# Questions put to a three-stranded binder

Target, a VOC family protein from Gammaproteobacteria: MKISTYLFFEDQSRAALTFYQQVLGGELEAMMTFADVPESEGLDVPPAYRDRIMHGCLRLENHLLMASDSMPGQPYEGIRGCSITLSPDSMADGERLFAALAEGGRVEMPLAQTFWALRFGSLVDRFGVSWMINCETP

Starting binder, a 65-residue minibinder: SRRRLRPIFAELYEVEIGGREYLALKLVWRDEDGKHHAKLKFFPRDDPEAREKAERELREHWRQQ

Modelled complex:
Amino acid sequence: MKISTYLFFEDQSRAALTFYQQVLGGELEAMMTFADVPESEGLDVPPAYRDRIMHGCLRLENHLLMASDSMPGQPYEGIRGCSITLSPDSMADGERLFAALAEGGRVEMPLAQTFWALRFGSLVDRFGVSWMINCETP
Amino acid sequence: SRRRLRPIFAELYEVEIGGREYLALKLVWRDEDGKHHAKLKFFPRDDPEAREKAERELREHWRQQ
Repeated sequence: MKISTYLFFEDQSRAALTFYQQVLGGELEAMMTFADVPESEGLDVPPAYRDRIMHGCLRLENHLLMASDSMPGQPYEGIRGCSITLSPDSMADGERLFAALAEGGRVEMPLAQTFWALRFGSLVDRFGVSWMINCETP
Repeated sequence: SRRRLRPIFAELYEVEIGGREYLALKLVWRDEDGKHHAKLKFFPRDDPEAREKAERELREHWRQQ
């Protein structure tokens, strides 16, 4: 059994997954737009939605990070009530990941030593995704 | 026996396009080779069978697990 993550954006899935590939590595296994999907019953996707991402997937070593953009008529309320935690293999990786993800976003808790972790911090990235870095390995 | 397709995601919601109302069905799955597939279908709301047709396709999607 494996756990995967599916994120929802209004229109930023391509930019977000591309950014996450630059920071985390991995392979973009899918980046399908609404225009890539076969027409149903002669209905065309409205022009404003053709380039939006219907389904995107970034494959990490042991995880799939997926995303899609809002469909026509779908209200978007942002991403709330969750955070993605990264547990880097070293403090150096933890510091690199925190700085990269925080660029263009906001730091909620600066990355620092705590009573439970060698490094811990939290941030919201430029796409509104909440992250925590928890490093217990030097 | 045949390998099954792995459903990933599905969503059914109401939409208006060009002044007409539809049920929009989004389906996403992964095949045995790891390739991702998607389908987007619109069922006109003025069809009295629209919800049944959309829900039947949604049930078939999840039954492939």

The binder lays three neighboring strands across the target. Much of the surface they meet is greasy: the target's Y6, F8, M32, F34, M54 and M66, with L43 and M71 on loops at the edge. Polar groups interrupt it, notably E29, H55, R59, S68 and Q74. In the starting model, the binder's I8, F9, A38, L40 and F42 cover greasy ground, while K26, R30 and H36 meet polar partners.

Everything here is computed, not measured: a structure prediction model supplies the complexes, and its scoring of the interface supplies every effect on binding. Each mutant is compared with the running best and takes its place only if predicted to bind better.

## P44Y

P44 sits at the end of the binder's strand 3 and has no lasting contact with the target. How would P44Y change the interaction with the target?

Prediction: It likely wouldn't change it, so the running best stays. Y44's side chain hydrogen-bonds to the backbone of the target's G42. Elsewhere, I8 loses Y6 and Y13 loses its hydrogen bond to the backbone of P72. Perhaps the gain and the losses cancel.

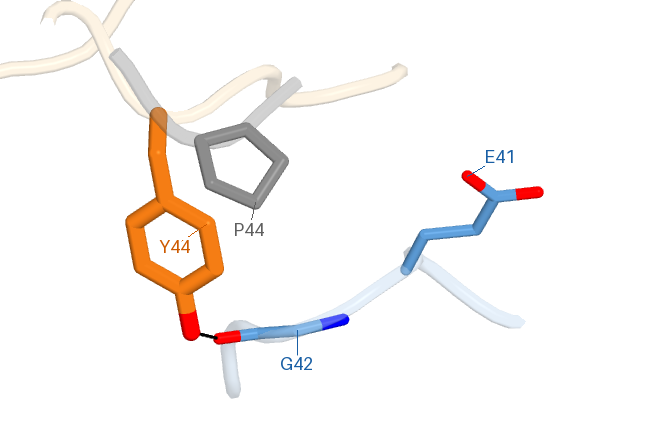
P44Y, with the old side chain in gray, the new one in orange and the target's E41 and G42 in blue. Each close-up shows one of several predicted models, with close polar atoms joined by dashes; some don't hold up in repeat predictions, and the text doesn't count them.

## A38S and F42Y

Both residues are on strand 3. A38 nestles against the target's M32 and M54, and F42 covers L43. With A38S and F42Y together, is binding to the target tightened or loosened?

Prediction: Loosened, by the look of it, and the running best stands. S38 keeps M54 but loses M32; Y42 still covers L43. Both replacements add a hydroxyl to a greasy area, which may be the cost. The pair can't say which one matters more.

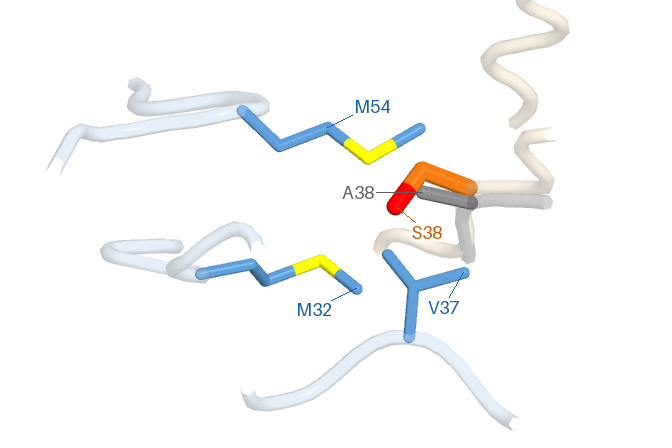
A38S beside the target's M32, V37 and M54.

## F9W and F42H

F9, on strand 1, lies against the target's Y6 and F8. F42, on strand 3, lies against L43. Is binding better after F9W and F42H, or not?

Prediction: Not. It's worse, and the mutant is set aside. W9 keeps F8 but gives up Y6, while H42 holds on to L43. Histidine is more polar than phenylalanine, so it may suit greasy L43 less well, though the larger tryptophan could equally be at fault.

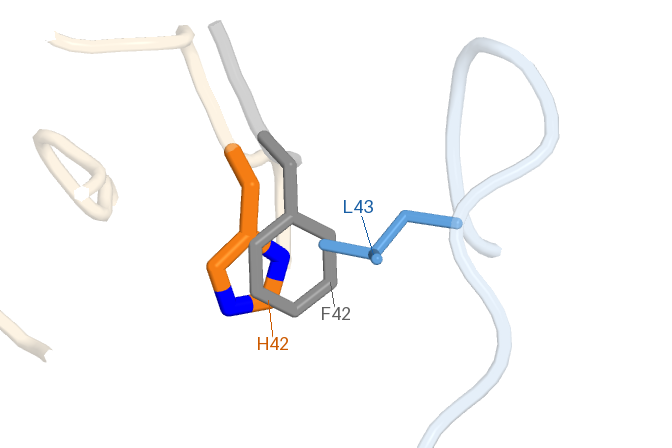
F42H beside the target's L43.

## A38R and F42L

Here are the same two strand 3 positions again: A38 against the target's M32 and M54, F42 against L43. How would A38R and F42L change the interaction with the target?

Prediction: They would weaken it, and by a lot, so the running best holds. The model finds no dependable placement for either new side chain. A long, charged arginine probably fits poorly where a tiny alanine met two methionines, but F42L shares the blame to an unknown degree.

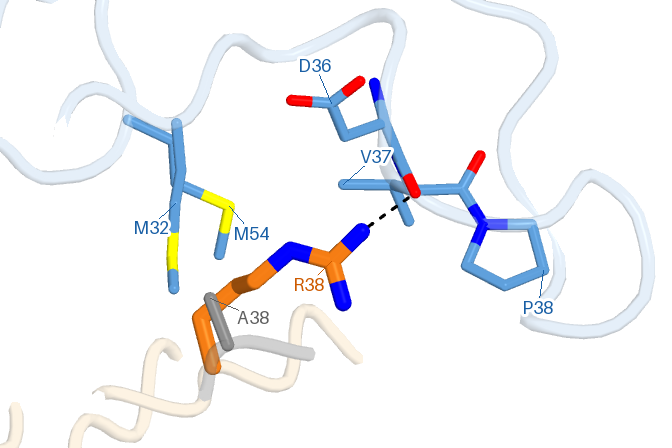
A38R beside the target's M32, D36, V37, P38 and M54.

## I8M and L40E

I8, on strand 1, touches the target's Y6 and M66. L40, on strand 3, touches F34 and M54. With I8M and L40E, is binding to the target tightened or loosened?

Prediction: Loosened, by the look of it; the running best is kept. M8 retains only M66, and E40 retains only M54. A negative charge is a likely misfit beside F34 and M54, yet the pair doesn't separate that from the change at position 8.

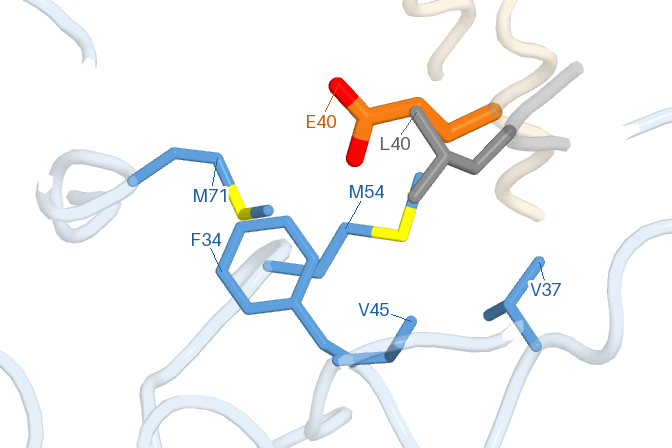
L40E beside the target's F34, V37, V45, M54 and M71.

## E11D and V28I

E11, on strand 1, hydrogen-bonds to the target's Q74. V28, on strand 2, rests against H55. Is binding better after E11D and V28I, or not?

Prediction: Better, yes. This mutant becomes the running best, carrying both replacements. D11 no longer holds Q74, though the backbone of the binder's E14 now hydrogen-bonds to it. I28 stays on H55. Isoleucine offers more greasy surface than valine and keeps its branched shape, which may help, but the gain belongs to the pair.

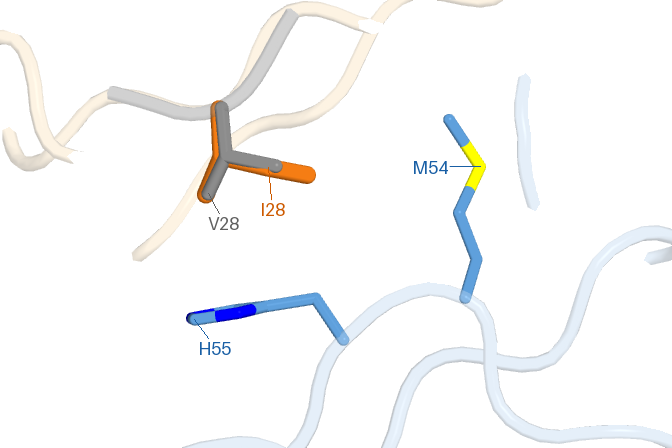
V28I beside the target's M54 and H55.

## Y13F and I17L

Both are on strand 1. In the running best, Y13 lies over the target's M71 and Q74, and I17 meets L43. How would Y13F and I17L change the interaction with the target?

Prediction: They would strengthen it, and both replacements join the running best. F13 keeps the same two neighbors without the hydroxyl. L17 now reaches L43, P46 and P72, and this wider greasy contact is a plausible source of the gain. K26 also gains a hydrogen bond to Y6, and the backbones of E16 and P72 pair up. The two replacements aren't tested apart.

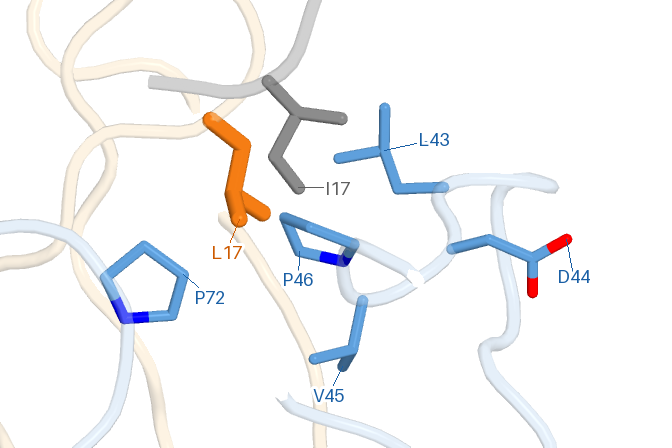
I17L beside the target's L43, D44, V45, P46 and P72.

## R30K and H36F

R30, on strand 2, forms a salt bridge with the target's E29 and lies along L64, though it sits near the like-charged R59. H36, on strand 3, hydrogen-bonds to E29 and H55 and also touches A30 and C57. With R30K and H36F, is binding to the target tightened or loosened?

Prediction: Loosened, by the look of it, and severely; the running best remains. K30 keeps the salt bridge but not L64. F36 still covers A30, H55 and C57, but its side chain can't hydrogen-bond, so E29 and H55 lose that partner. That is a likely cost, though the two changes come together.

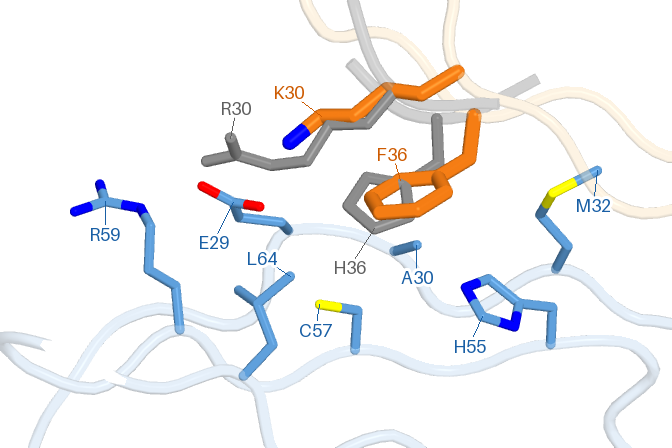
H36F and R30K beside the target's E29, A30, M32, H55, C57, R59 and L64.

## L40P and F42T

On strand 3 of the running best, L40 rests on the target's F34, and F42 spans L43 and M71. Is binding better after L40P and F42T, or not?

Prediction: Not. It's far worse, and the mutant is dropped. P40 trades F34 for V37, L43 and M54, while T42 has no lasting contact at all. Threonine is smaller and more polar than phenylalanine, so lost greasy cover may explain part of the drop. Proline in a strand is a second suspect.

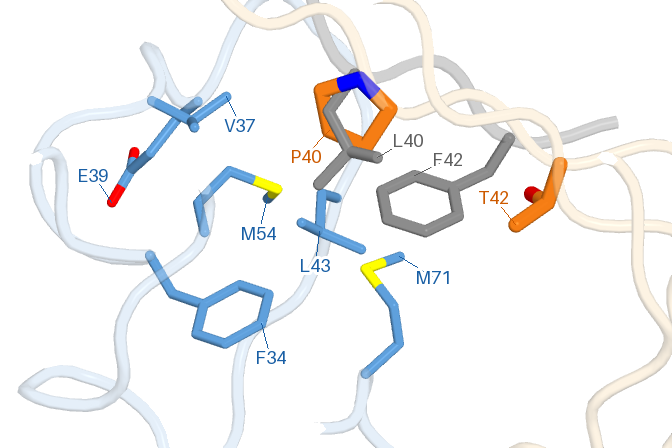
L40P and F42T beside the target's F34, V37, E39, L43, M54 and M71.

## K26R

K26, in the middle of strand 2, is busy: its side chain hydrogen-bonds to the target's Y6 and S68 and to the backbone of M54, and it lies against M54 too. How would K26R change the interaction with the target?

Prediction: It would weaken it, by a wide margin, so lysine stays in the running best. R26 keeps S68 and both contacts with M54 but loses the hydrogen bond to Y6. The positive charge is unchanged, so arginine's greater bulk may be what this crowded spot can't absorb.

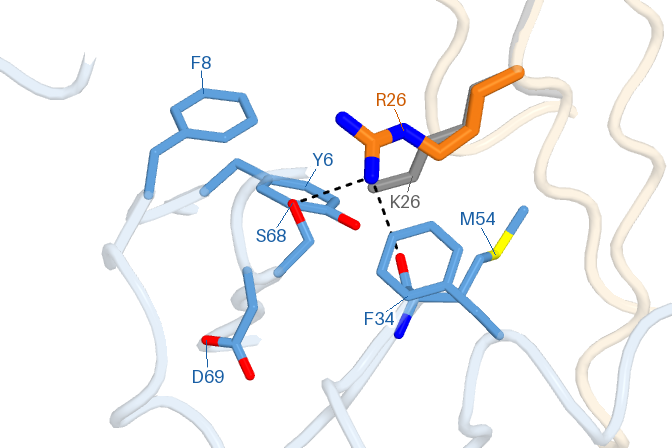
K26R beside the target's Y6, F8, F34, M54, S68 and D69.

## A38F and F42Y

In the running best, A38 touches the target's V37 and M54, and F42 touches L43 and M71. With A38F and F42Y, is binding to the target tightened or loosened?

Prediction: Loosened, by the look of it, and heavily; the running best is untouched. Yet contacts are added. F38 meets M32, D36, V37 and M54, and Y42 keeps L43 while its side chain hydrogen-bonds to the backbone of P72. Perhaps the large ring at 38 crowds its neighbors: the binder's E16 loses its backbone pairing with P72, and Y22 loses L43. The pair leaves the blame shared.

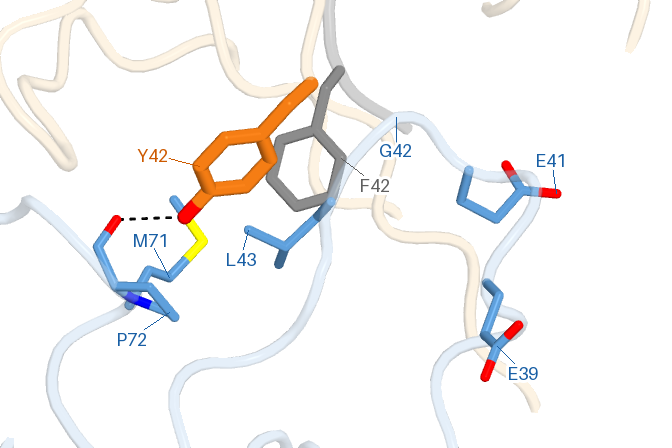
F42Y beside the target's E39, E41, G42, L43, M71 and P72.

## E32D

E32 lies in the loop between strands 2 and 3, with no lasting contact with the target. Is binding better after E32D, or not?

Prediction: Better, yes, and D32 enters the running best. The new side chain doesn't meet the target either. Aspartate keeps the charge and is one carbon shorter, but the contacts don't explain the gain.

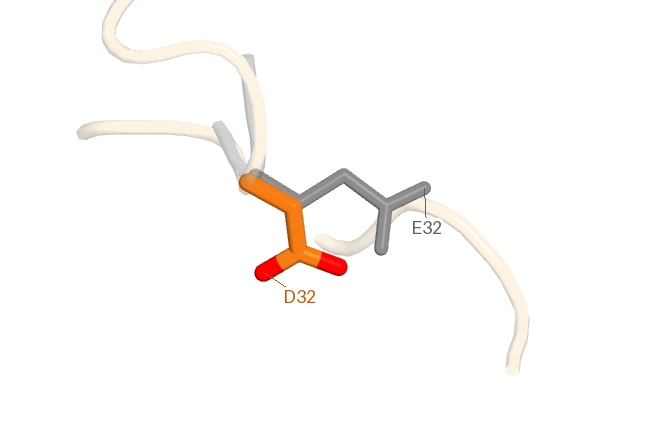
E32D, in a loop with no target residue close enough to be drawn.

## K41H

K41, on strand 3, only grazes the target's S40. How would K41H change the interaction with the target?

Prediction: It likely wouldn't change it, and the running best stays as it is. H41 grazes S40 just as lightly. With so little contact before or after, there is probably little to win or lose here.

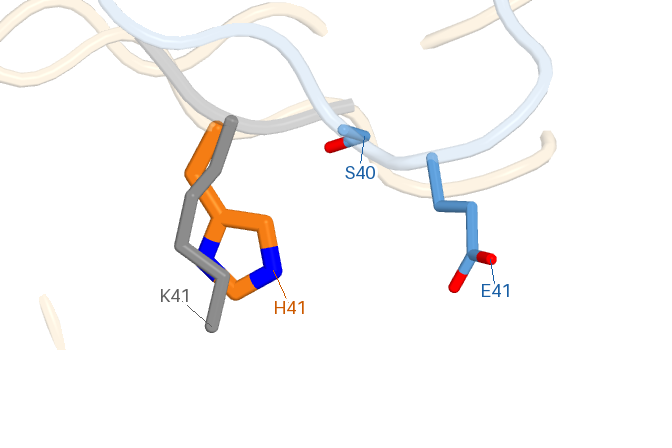
K41H beside the target's S40 and E41.

## D11E

D11, on strand 1, has no lasting contact with the target. This replacement restores the starting residue within the running best. With D11E, is binding to the target tightened or loosened?

Prediction: Seemingly neither, so D11 is kept. E11 now lies against F8 rather than bonding to Q74. The result hints that E11D contributed little to the earlier gain it shared with V28I, though the surroundings have changed since then.

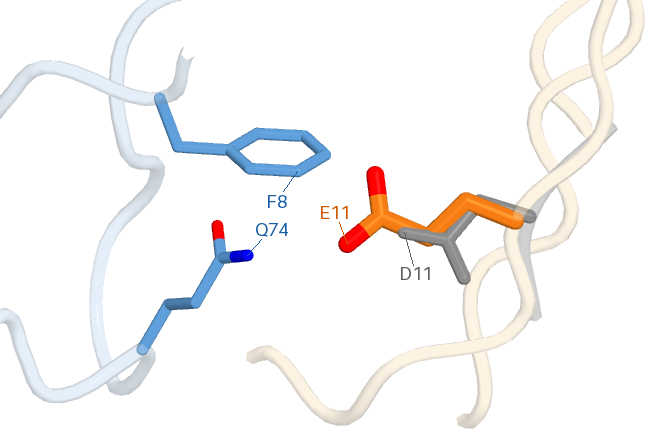
D11E beside the target's F8 and Q74.

## I28L

I28, on strand 2, covers the target's M54 and H55. Is binding better after I28L, or not?

Prediction: Not. It's worse, and I28 remains in the running best. L28 keeps both neighbors and even adds Y6, so the contact list doesn't explain the loss. Leucine has the same size and greasiness as isoleucine but branches differently, so shape may be what matters.

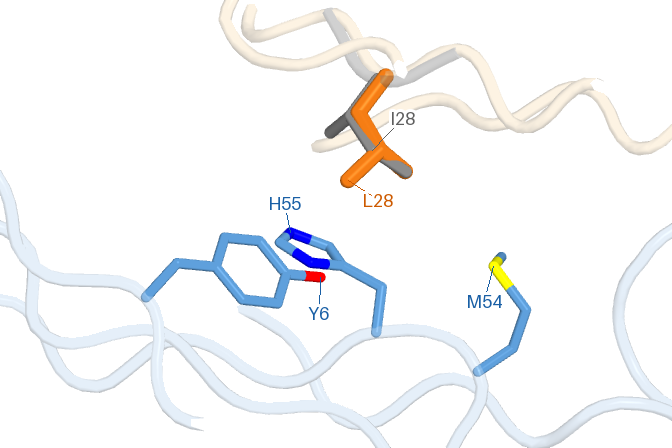
I28L beside the target's Y6, M54 and H55.

## V15Y and E16F

These neighbors sit on strand 1. V15 rests against the target's M71, and E16 pairs backbone to backbone with P72. How would V15Y and E16F change the interaction with the target?

Prediction: They would weaken it, so the running best keeps its place. Y15 covers M71 and P72, but F16 only brushes P72 and G73, and the backbone hydrogen bond is gone. Losing it is a reasonable suspect, though the pair doesn't show which replacement is responsible.

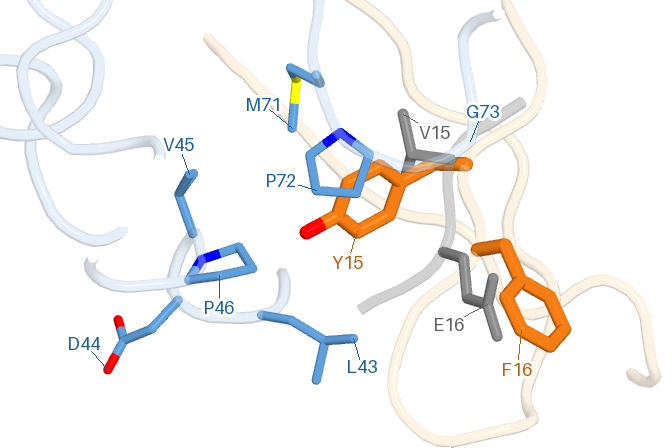
V15Y and E16F beside the target's L43, D44, V45, P46, M71, P72 and G73.

## R30Y and L40M

R30 bridges to the target's E29 and lies along L64, close to R59. L40 rests on F34. With R30Y and L40M, is binding to the target tightened or loosened?

Prediction: Loosened, by the look of it, and by a large step; the running best stands. M40 keeps F34 and adds M54 and M71. Y30 hydrogen-bonds to R59 but, being uncharged, can't keep the salt bridge with E29. That loss may outweigh the added contacts, though L40M isn't cleared.

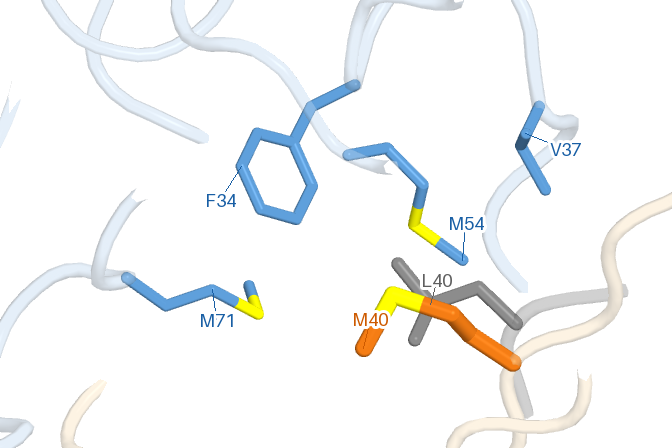
L40M beside the target's F34, V37, M54 and M71.

## F42K

F42, on strand 3, covers the target's L43 and M71. Is binding better after F42K, or not?

Prediction: Not. It's worse, and F42 stays. K42 still touches L43 but loses M71. A charged side chain is probably a poor substitute for a greasy ring here, and this time no second replacement clouds the reading.

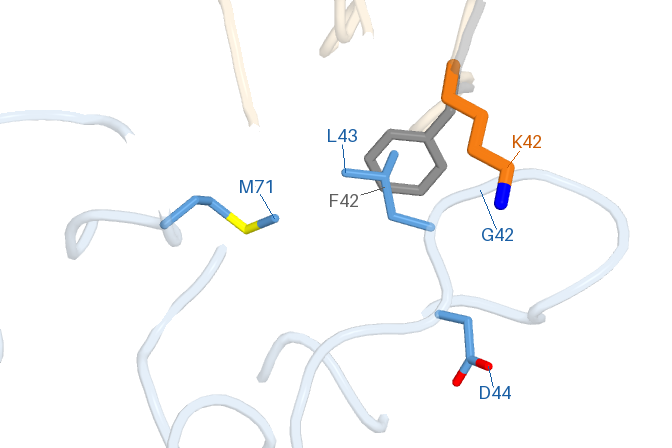
F42K beside the target's G42, L43, D44 and M71.

## The best design

The overall best is the running best that E32D completes. It carries E11D, Y13F, I17L, V28I and E32D, and is predicted to bind far better than the start.

Final binder: SRRRLRPIFADLFEVELGGREYLALKLIWRDDDGKHHAKLKFFPRDDPEAREKAERELREHWRQQ

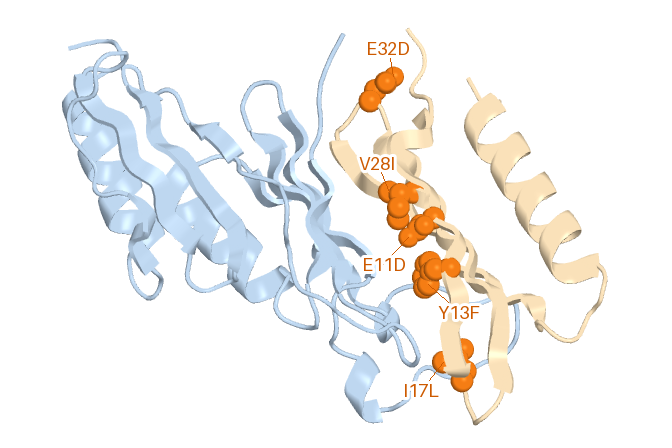
The whole final complex, with the target in pale blue, the binder in pale orange and the side chains that differ from the start as orange spheres.

## What this target wants from a binder

The predictions favor a greasy strand 3 with the right sizes in the right places. Position 42 wants phenylalanine over the target's L43 and M71; lysine alone costs binding there, and every other substitute sits in a losing pair. Position 38 seems to want small alanine near V37 and M54, since serine, arginine and phenylalanine all lose, though always alongside a change at 42. Leucine at 40, against F34, is likewise favored over glutamate, proline and methionine, but only on paired evidence.

The polar spots look particular. Lysine at 26 serves Y6, S68 and the backbone of M54, and even arginine is a poor stand-in. Arginine at 30, facing E29, and histidine at 36, facing E29 and H55, are best kept, with the caution that neither is tested alone.

On strand 2, position 28 favors isoleucine against M54 and H55; leucine, tested alone, is worse. On strand 1, phenylalanine at 13 and leucine at 17 do well as a pair near M71, Q74 and P72, while V15 and E16 are safer left alone.

Positions 11, 41 and 44 appear tolerant. Aspartate at 32 helps for reasons the contacts don't show. What to avoid is charge or extra polarity in the greasy patch, bulk beside A38, and the belief that more contacts must mean tighter predicted binding.